# Designing a nanobody against a DUF5615 family PIN-like protein

The target is a bacterial DUF5615 family PIN-like protein: MKLVVDESVDAGIVRALRLEGHEVLFVDEIAPGSPDVRVLAMAADHAAPLVTADKDFGELVFRQGKAHFGVLLLRLYGLREAEKAELVVSAMRSHGAEFPGAFSVLTPETLRIRPITTA

The starting nanobody, numbered sequentially rather than by an antibody scheme: QVQLQESGGGLVQAGGSLRLSCAASGGTSGIKIMGWFRQAPGKEREFVAASNLRDGSTYYADSVRGRFTISRDNAKNTVYLEMNSLKPEDTAVYYCAAFVRDSGGSEGDYGYFFWGQGTQVTVSS

Predicted structure:
Amino acid sequence: MKLVVDESVDAGIVRALRLEGHEVLFVDEIAPGSPDVRVLAMAADHAAPLVTADKDFGELVFRQGKAHFGVLLLRLYGLREAEKAELVVSAMRSHGAEFPGAFSVLTPETLRIRPITTA
Amino acid sequence: QVQLQESGGGLVQAGGSLRLSCAASGGTSGIKIMGWFRQAPGKEREFVAASNLRDGSTYYADSVRGRFTISRDNAKNTVYLEMNSLKPEDTAVYYCAAFVRDSGGSEGDYGYFFWGQGTQVTVSS
Repeated sequence: MKLVVDESVDAGIVRALRLEGHEVLFVDEIAPGSPDVRVLAMAADHAAPLVTADKDFGELVFRQGKAHFGVLLLRLYGLREAEKAELVVSAMRSHGAEFPGAFSVLTPETLRIRPITTA
Repeated sequence: QVQLQESGGGLVQAGGSLRLSCAASGGTSGIKIMGWFRQAPGKEREFVAASNLRDGSTYYADSVRGRFTISRDNAKNTVYLEMNSLKPEDTAVYYCAAFVRDSGGSEGDYGYFFWGQGTQVTVSS
């Protein structure tokens, strides 16, 4: 699956996603320092969900109505990088097709998926 | 406003094939991506496939890669989904979607999803 991953996400998570066969566009590698609005637009242009640990993307989506093709927000603070990577890879295996067109939040305990709808 | 019209759904036996069509009309000049989502009863809506109408790039969910093919006819503002090797788990309502980008200058871009009414695909075992 194609994913855009912003600079807030640990490099170990990016590496694990690539080992699973996902095509990861990591912003730190291709457009470092890009503003959040540009990162969100980049993901939308690739028909790819954005994976981020930066909760400010919620503001862009819900309050400002910025265009997106899905956001997976990681709230995994306090876990070791390998544990974070395992959780993210597991979420992609089980629910990856549900992330496009949704705003989703992954914690160590839950995955919440909020579809973007016109209704 | 963009309107999307799906066609081609129906009942098919496992291992069979179907071809879905989705034609866009109305204000179509801003459409950047067209594609397909599906929703089975009691499940969340899931991504199936999309095509970037500007550069021809295609994107697939892992569950359909190698079995489904998205294609486009830009002159008709239409995308097609060729579904092969169909399985009972492919049974769902298939929705056409269009992602429209509206440039907002330095404030960033705004975008909207437009959805078709859906077409039923049923794969019998």

All structures and effects on binding described here are inferred by computation, not observed in experiments.

1. The first design has arginine in place of Tyr59, a CDR2 residue that rests against the target's Lys2, His46 and Ala47. The mutation is predicted to be deleterious, and the starting nanobody remains the baseline. No reliable binding position emerges, perhaps because a long, positive side chain is unwelcome beside Lys2.

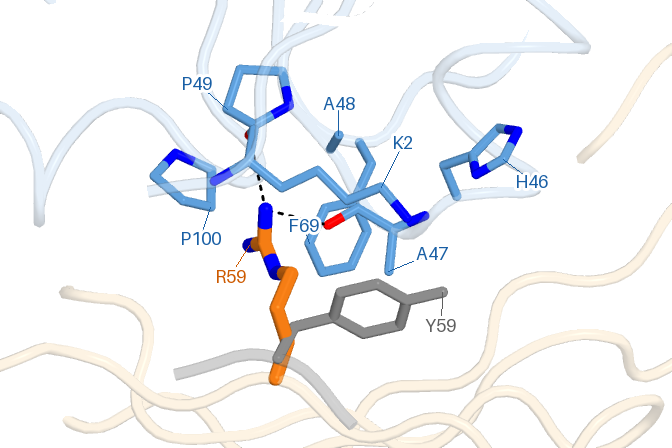
Arginine in place of Tyr59 near Lys2, His46 and Ala47, with the old side chain gray, the new one orange and target residues blue. The close-ups each come from a single predicted structure, whose polar contacts are dashed; some don't hold up in repeat predictions, and the text doesn't count them.

2. Phenylalanine goes in place of Tyr112, a CDR3 residue with no consistent target contact. Computed binding goes up, and this becomes the baseline. Phe112 only grazes the target's Ala67, while the nanobody's Glu107 loses its backbone hydrogen bond to target Lys66. These contacts do not explain the gain.

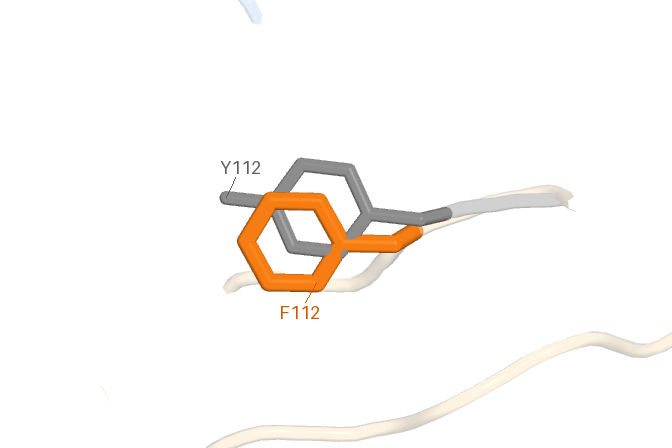
Phenylalanine in place of Tyr112, with no target residue near enough to draw.

3. This design has serine in place of Tyr59 and isoleucine in place of Phe113. The tyrosine lies against target Lys2, His46 and Ala47, and the CDR3 phenylalanine against Phe69 and Ile116. The modelled interface improves greatly, and both mutations enter the baseline. Ser59 touches Ala47 and hydrogen-bonds to its backbone, while Ile113 keeps only Ile116. The nanobody's Thr58 gains a backbone hydrogen bond to Lys2, its Phe99 reaches His68, and its Arg101 reaches Ala67. A smaller residue 59 may let CDR2 settle closer, although this design cannot separate the two mutations.

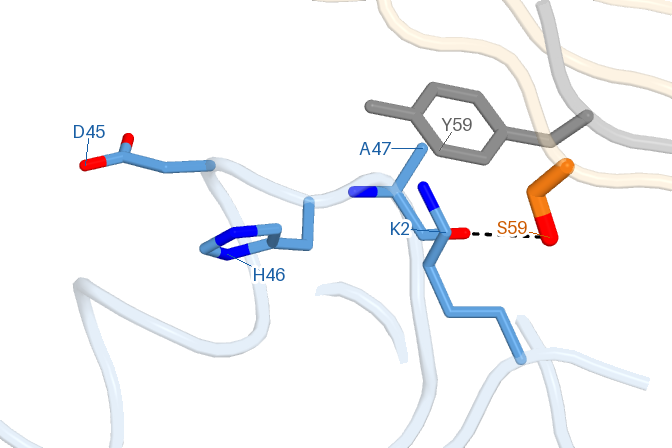
Serine in place of Tyr59, with target Lys2, Asp45, His46 and Ala47.

4. Tyrosine goes in place of Ser59, the residue hydrogen-bonded to the backbone of target Ala47. Computed binding goes down sharply, so serine stays. The nanobody no longer has a dependable placement. Because only position 59 changes, this supports serine as an important part of the previous gain, probably because it is small and puts its hydroxyl within reach of the target backbone.

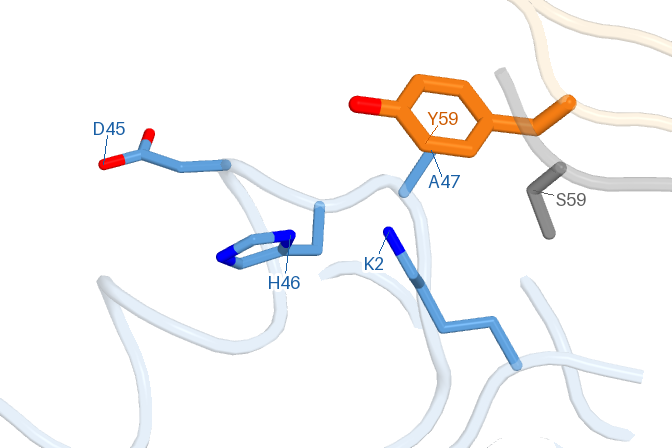
Tyrosine in place of Ser59, with target Lys2, Asp45, His46 and Ala47.

5. Tyrosine in place of Ser59 is now paired with asparagine in place of Gly108. The serine bonds to target Ala47, and the CDR3 glycine brushes Lys66. The pair is predicted to be strongly deleterious and is not kept. Again the complex has no well-defined arrangement. Tyrosine alone produces a similar loss, so little can be concluded about Asn108.

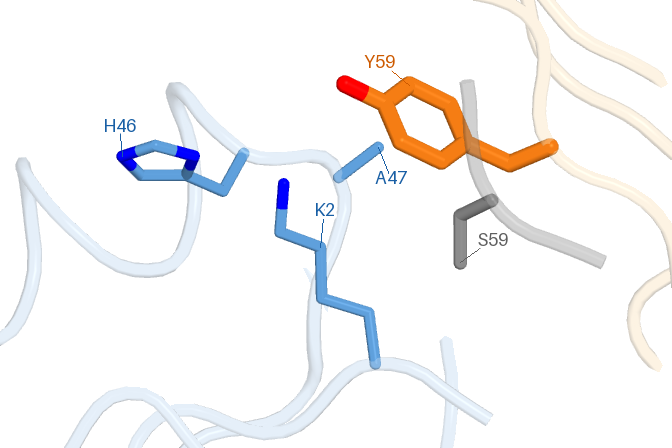
Tyrosine in place of Ser59, with target Lys2, His46 and Ala47.

6. The mutation is glutamate in place of Lys32, a CDR1 residue in light contact with the target's Asp45. The modelled interface deteriorates severely, leaving the baseline unchanged. No trustworthy binding geometry is found. Repulsion is a plausible cause, since a negative charge replaces a positive one beside an aspartate.

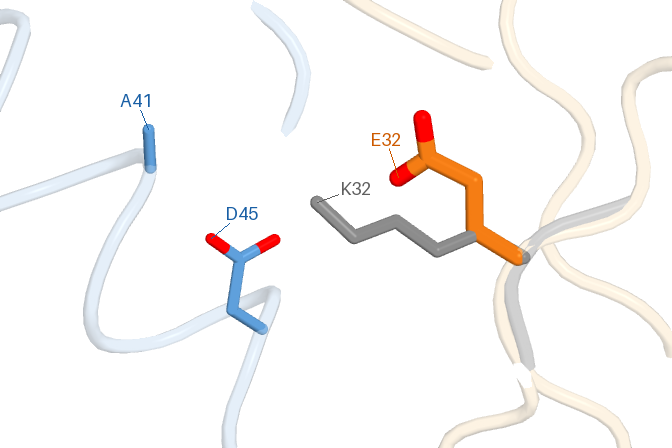
Glutamate in place of Lys32, laid onto the baseline's pose, with target Ala41 and Asp45.

7. Leucine goes in place of Thr58 in CDR2, which makes a backbone hydrogen bond to target Lys2. Computed binding goes down, and threonine is retained. Leu58 merely skims Lys2, and the bond from Ser59 to target Ala47 also disappears, though the nanobody's Phe37 and Phe99 gain contact with Phe69. Threonine favors an extended backbone, so it may hold this stretch in the shape that both hydrogen bonds need.

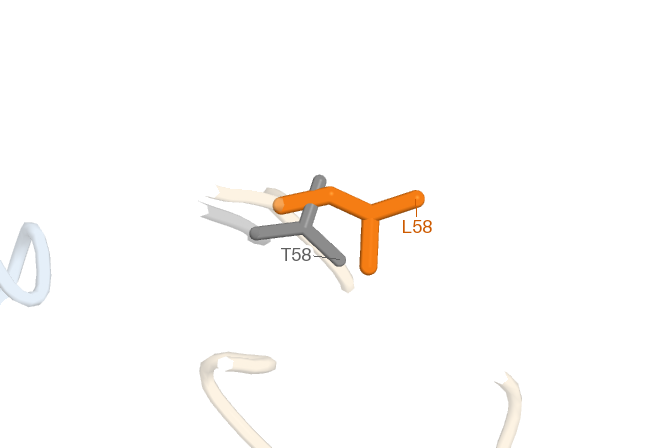
Leucine in place of Thr58, with no target residue within drawing range.

8. CDR3 receives serine in place of Arg101 and serine in place of Gly108. The arginine forms a salt bridge with target Asp45 and leans on Ala67, while the glycine just reaches Lys66. The combination is predicted to be neutral, and the baseline stands. Neither serine holds a lasting contact, but the nanobody's Ile33 now meets target Ala44. The salt bridge may contribute little, as is common for those exposed to water, or the other changes may offset its loss.

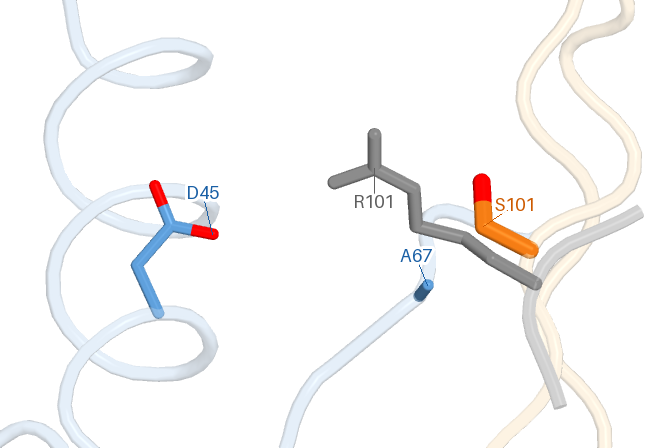
Serine in place of Arg101, with target Asp45 and Ala67.

9. In CDR2, this design has isoleucine in place of Ala50 and arginine in place of Asn52. The alanine lightly touches target Ala47 and Phe69, and the asparagine hydrogen-bonds to the backbone of Asp45. Computed binding goes down steeply, and neither mutation is carried forward. The nanobody's position becomes uncertain. Both replacements are bulkier and could crowd a close-fitting surface, but either might be responsible.

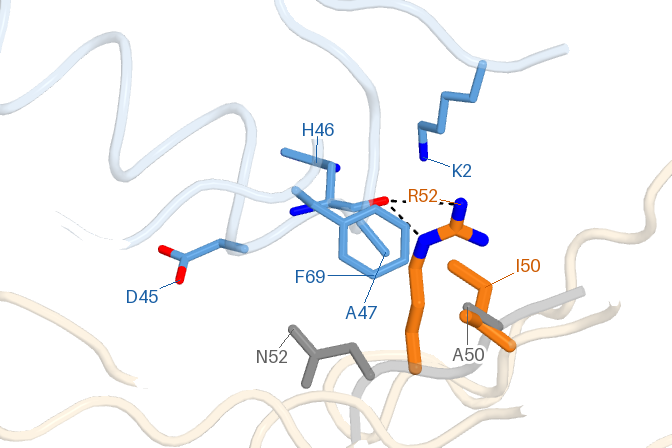
Isoleucine in place of Ala50 and arginine in place of Asn52, with target Lys2, Asp45, His46, Ala47 and Phe69.

10. Valine in place of Ile33 comes with glutamate in place of Tyr110. The CDR1 isoleucine sits against target Ala47 and Phe69, and the CDR3 tyrosine skims the stretch from Gln64 to Ala67. The modelled interface deteriorates, so the baseline holds. Val33 keeps only Ala47, Glu110 has no stable partner, and the nanobody's Phe99 loses target His68. Thinner packing may account for the decline, without showing which mutation matters.

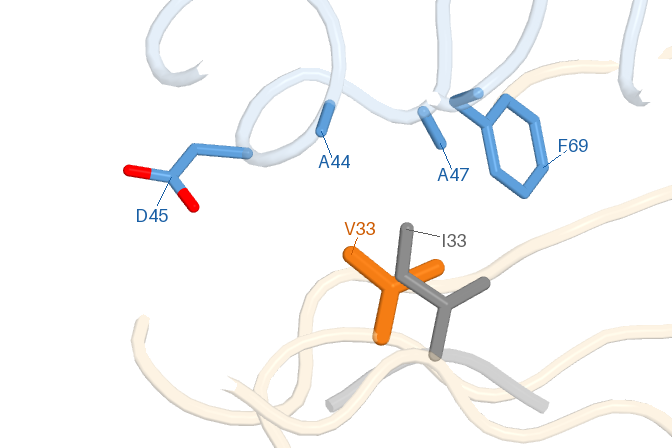
Valine in place of Ile33, with target Ala44, Asp45, Ala47 and Phe69.

11. Next come lysine in place of Asn52 and aspartate in place of Arg101. Both original residues engage target Asp45, the asparagine through its backbone and the arginine through a salt bridge. Together the mutations are predicted to be highly deleterious, and both are dropped. No convincing complex forms in the model. Lysine may be too long to reproduce the asparagine's hydrogen bond, and Asp101 may repel Asp45; their shares are unresolved.

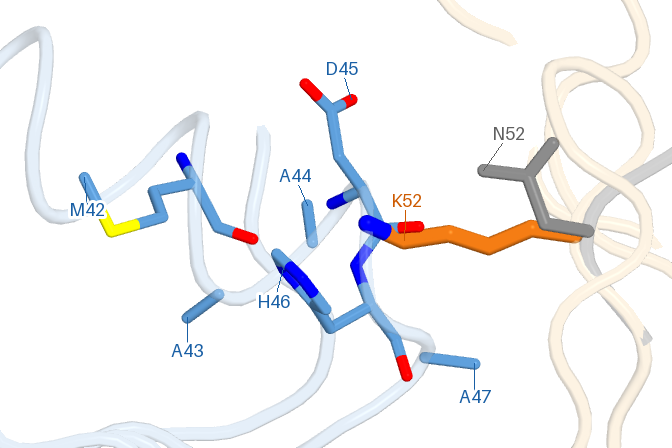
Lysine in place of Asn52, laid onto the baseline's pose, with target residues Met42 to Ala47.

12. Glutamate goes in place of Ile33, which rests on the target's Ala47 and Phe69. Computed binding goes down by a wide margin, and the baseline is kept. The nanobody adopts a different pose, with Glu33 against target Pro35 and Asp36. It hydrogen-bonds to the backbone of Asp36 and Val37, but lies close to the like charge of Asp36. The original nonpolar patch probably cannot accommodate a carboxylate, which is costly to strip of water.

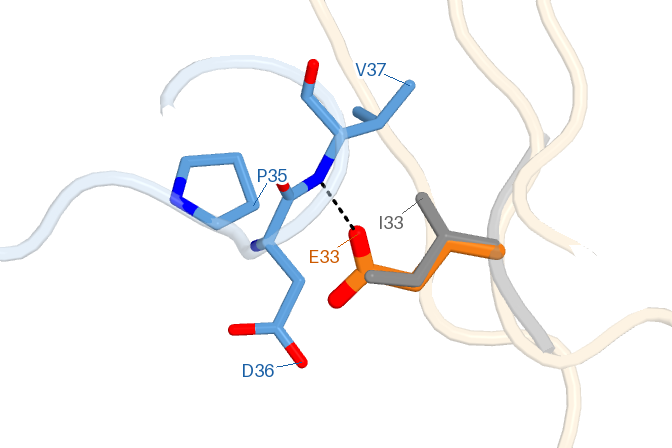
Glutamate in place of Ile33, with the old binder laid onto the new pose beside target Pro35, Asp36 and Val37.

13. This design carries valine in place of Ala50 and glutamine in place of Ile113. The alanine grazes target Ala47 and Phe69, and the isoleucine lies against Ile116. The modelled interface deteriorates markedly, and the pair is discarded. Val50 presses on Ala47 and Phe69, Gln113 finds no steady partner, and the pose shifts. The nanobody gains contacts through Phe37, Ser59 and Phe112, but loses those from Glu44 to target Glu98, Phe47 to Phe69, and Thr58 to Lys2. Added bulk at 50, lost hydrophobic contact at 113, or both could move it.

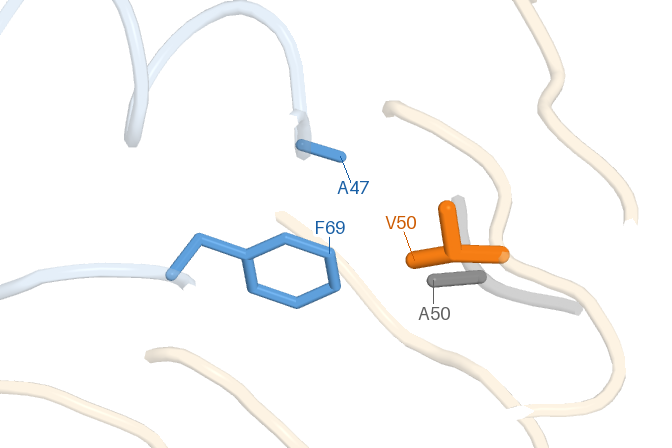
Valine in place of Ala50, with target Ala47 and Phe69.

14. Methionine in place of Ile33 is combined with tryptophan in place of Asp109. The isoleucine contacts target Ala47 and Phe69, and the CDR3 aspartate shares a backbone-to-backbone hydrogen bond with Ala67. These mutations are predicted to be deleterious, so the baseline persists. Met33 adds Ala44, and Trp109 covers Ala41, Ala44 and Ala67 without the hydrogen bond. The nanobody's Ala50 and Phe99 gain Phe69, but Phe99 and Arg101 both lose Ala67. The extra nonpolar contact may not repay a disturbed CDR3 fit.

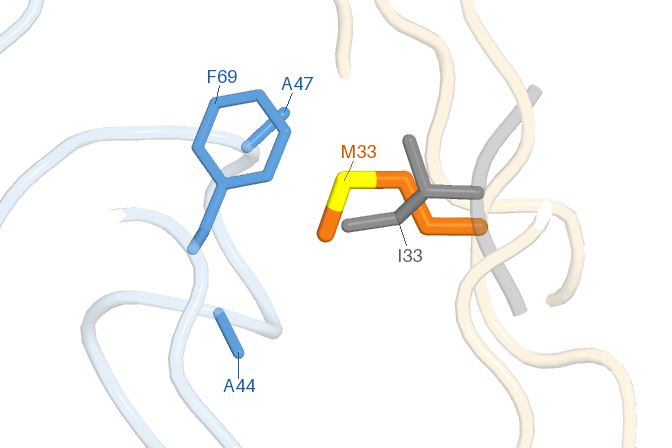
Methionine in place of Ile33, with target Ala44, Ala47 and Phe69.

15. The mutations are arginine in place of Ser57 and alanine in place of Phe99. The CDR2 serine brushes target Lys2 and Asp45, while the CDR3 phenylalanine sits against Ala44, Ala67 and His68. Computed binding goes down, and neither is adopted. The nanobody docks differently, with no persistent contact from either new residue. Removing the ring probably takes away an anchor, though arginine may also contribute.

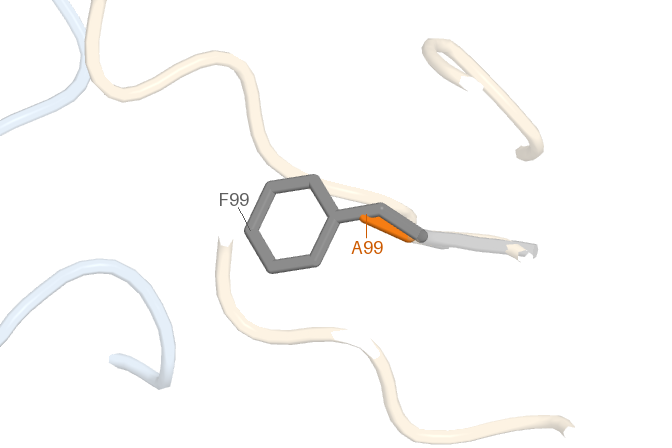
Alanine in place of Phe99, with the old binder laid onto the new pose and no target residue close enough to show.

16. Glutamate in place of Tyr110 is tested alone, at the position that skims target Gln64 to Ala67. The mutation is predicted to be deleterious, and tyrosine stays. Glu110 remains in faint contact with Gln64, Gly65 and Ala67, but not Lys66. The nanobody's Glu107 gains a salt bridge to target Arg38, while Arg101 loses Ala67. A broad ring seems to suit this loop better than a carboxylate, and this mutation could by itself explain the decline in design 10.

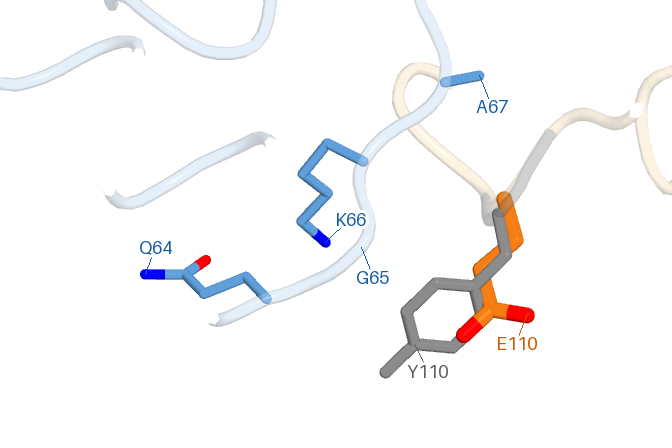
Glutamate in place of Tyr110, with target Gln64, Gly65, Lys66 and Ala67.

17. Valine in place of Ile33 is paired with lysine in place of Ser57. The isoleucine touches target Ala47 and Phe69, and the serine lies at the edge of Lys2 and Asp45. The modelled interface improves, and both mutations join the baseline. Val33 keeps Phe69, Lys57 lies against His46, and the nanobody's Phe99 gains Phe69. Lysine's longer chain may supply useful contact while valine makes room for Phe99, but neither mutation is tested alone.

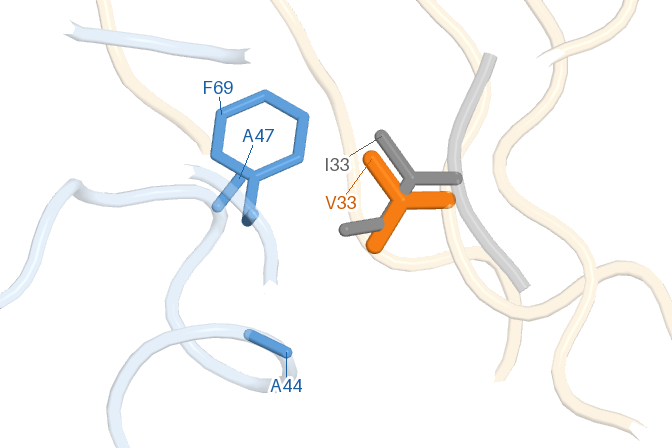
Valine in place of Ile33, with target Ala44, Ala47 and Phe69.

18. This design has asparagine in place of Lys32, which now lacks a regular target contact, and phenylalanine in place of Ile113, which touches target Ile116. The pair is predicted to be beneficial and becomes the baseline. Asn32 lightly meets Ala44 and Asp45, while Phe113 spans Phe69, Gly101 and Ile116. The ring's wider reach is a plausible reason, though asparagine may share the credit. Its return also suggests that Ser59, rather than Ile113, drives the gain in design 3.

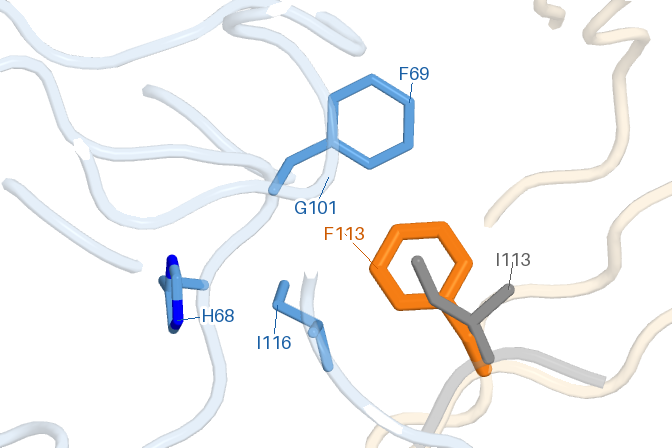
Phenylalanine in place of Ile113, with target His68, Phe69, Gly101 and Ile116.

Design 18 is the best overall, with a confidently modelled interface and computed binding far above that of the starting nanobody. It differs from the start by Asn32, Val33, Lys57, Ser59 and Phe112.

Its sequence is: QVQLQESGGGLVQAGGSLRLSCAASGGTSGINVMGWFRQAPGKEREFVAASNLRDGKTSYADSVRGRFTISRDNAKNTVYLEMNSLKPEDTAVYYCAAFVRDSGGSEGDYGFFFWGQGTQVTVSS

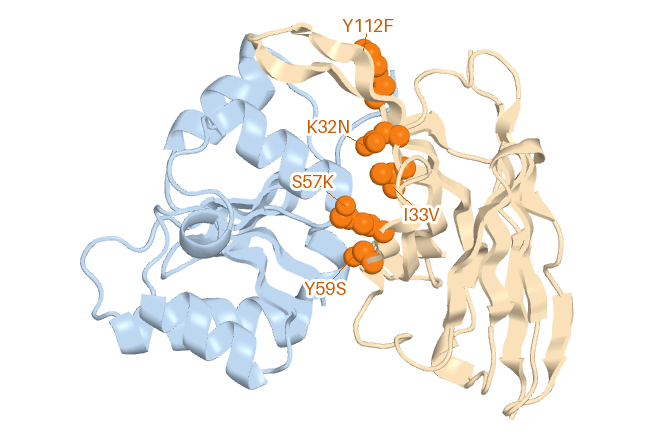
The whole final complex, with the target pale blue, the nanobody pale orange and the side chains that differ from the start as orange spheres.

For this target, the predictions favor nonpolar side chains around its Phe69: valine or isoleucine at nanobody position 33 and phenylalanine at 47, 99 and 113. Phenylalanine is also preferred to tyrosine at 112, for reasons the contacts leave open. The framework extends the interface, with Phe37, Glu44, Glu46 and Phe47 meeting target Ala97, Glu98 and Pro100, Asp62 meeting Met1, and Trp115 meeting Thr118, although none of these positions is varied.

In CDR2, the predictions favor compact polar residues that support hydrogen bonds to the target: Asn52 to Asp45, Thr58 to Lys2 and, most clearly, Ser59 to Ala47. Lys57 fits against His46, and position 50 appears best left small. In CDR3, the favored design keeps backbone bonds from Glu107 and Asp109 to target Lys66 and Ala67, with Tyr110 alongside, whereas the Arg101 salt bridge appears dispensable.

The clearest things to avoid, according to the predictions, are glutamate at 32, 33 or 110, leucine at 58, and tyrosine or arginine at 59. Larger residues at 50, long positive ones at 52, alanine at 99, aspartate at 101, tryptophan at 109 and glutamine at 113 are also suspect, but that evidence comes only from paired mutations.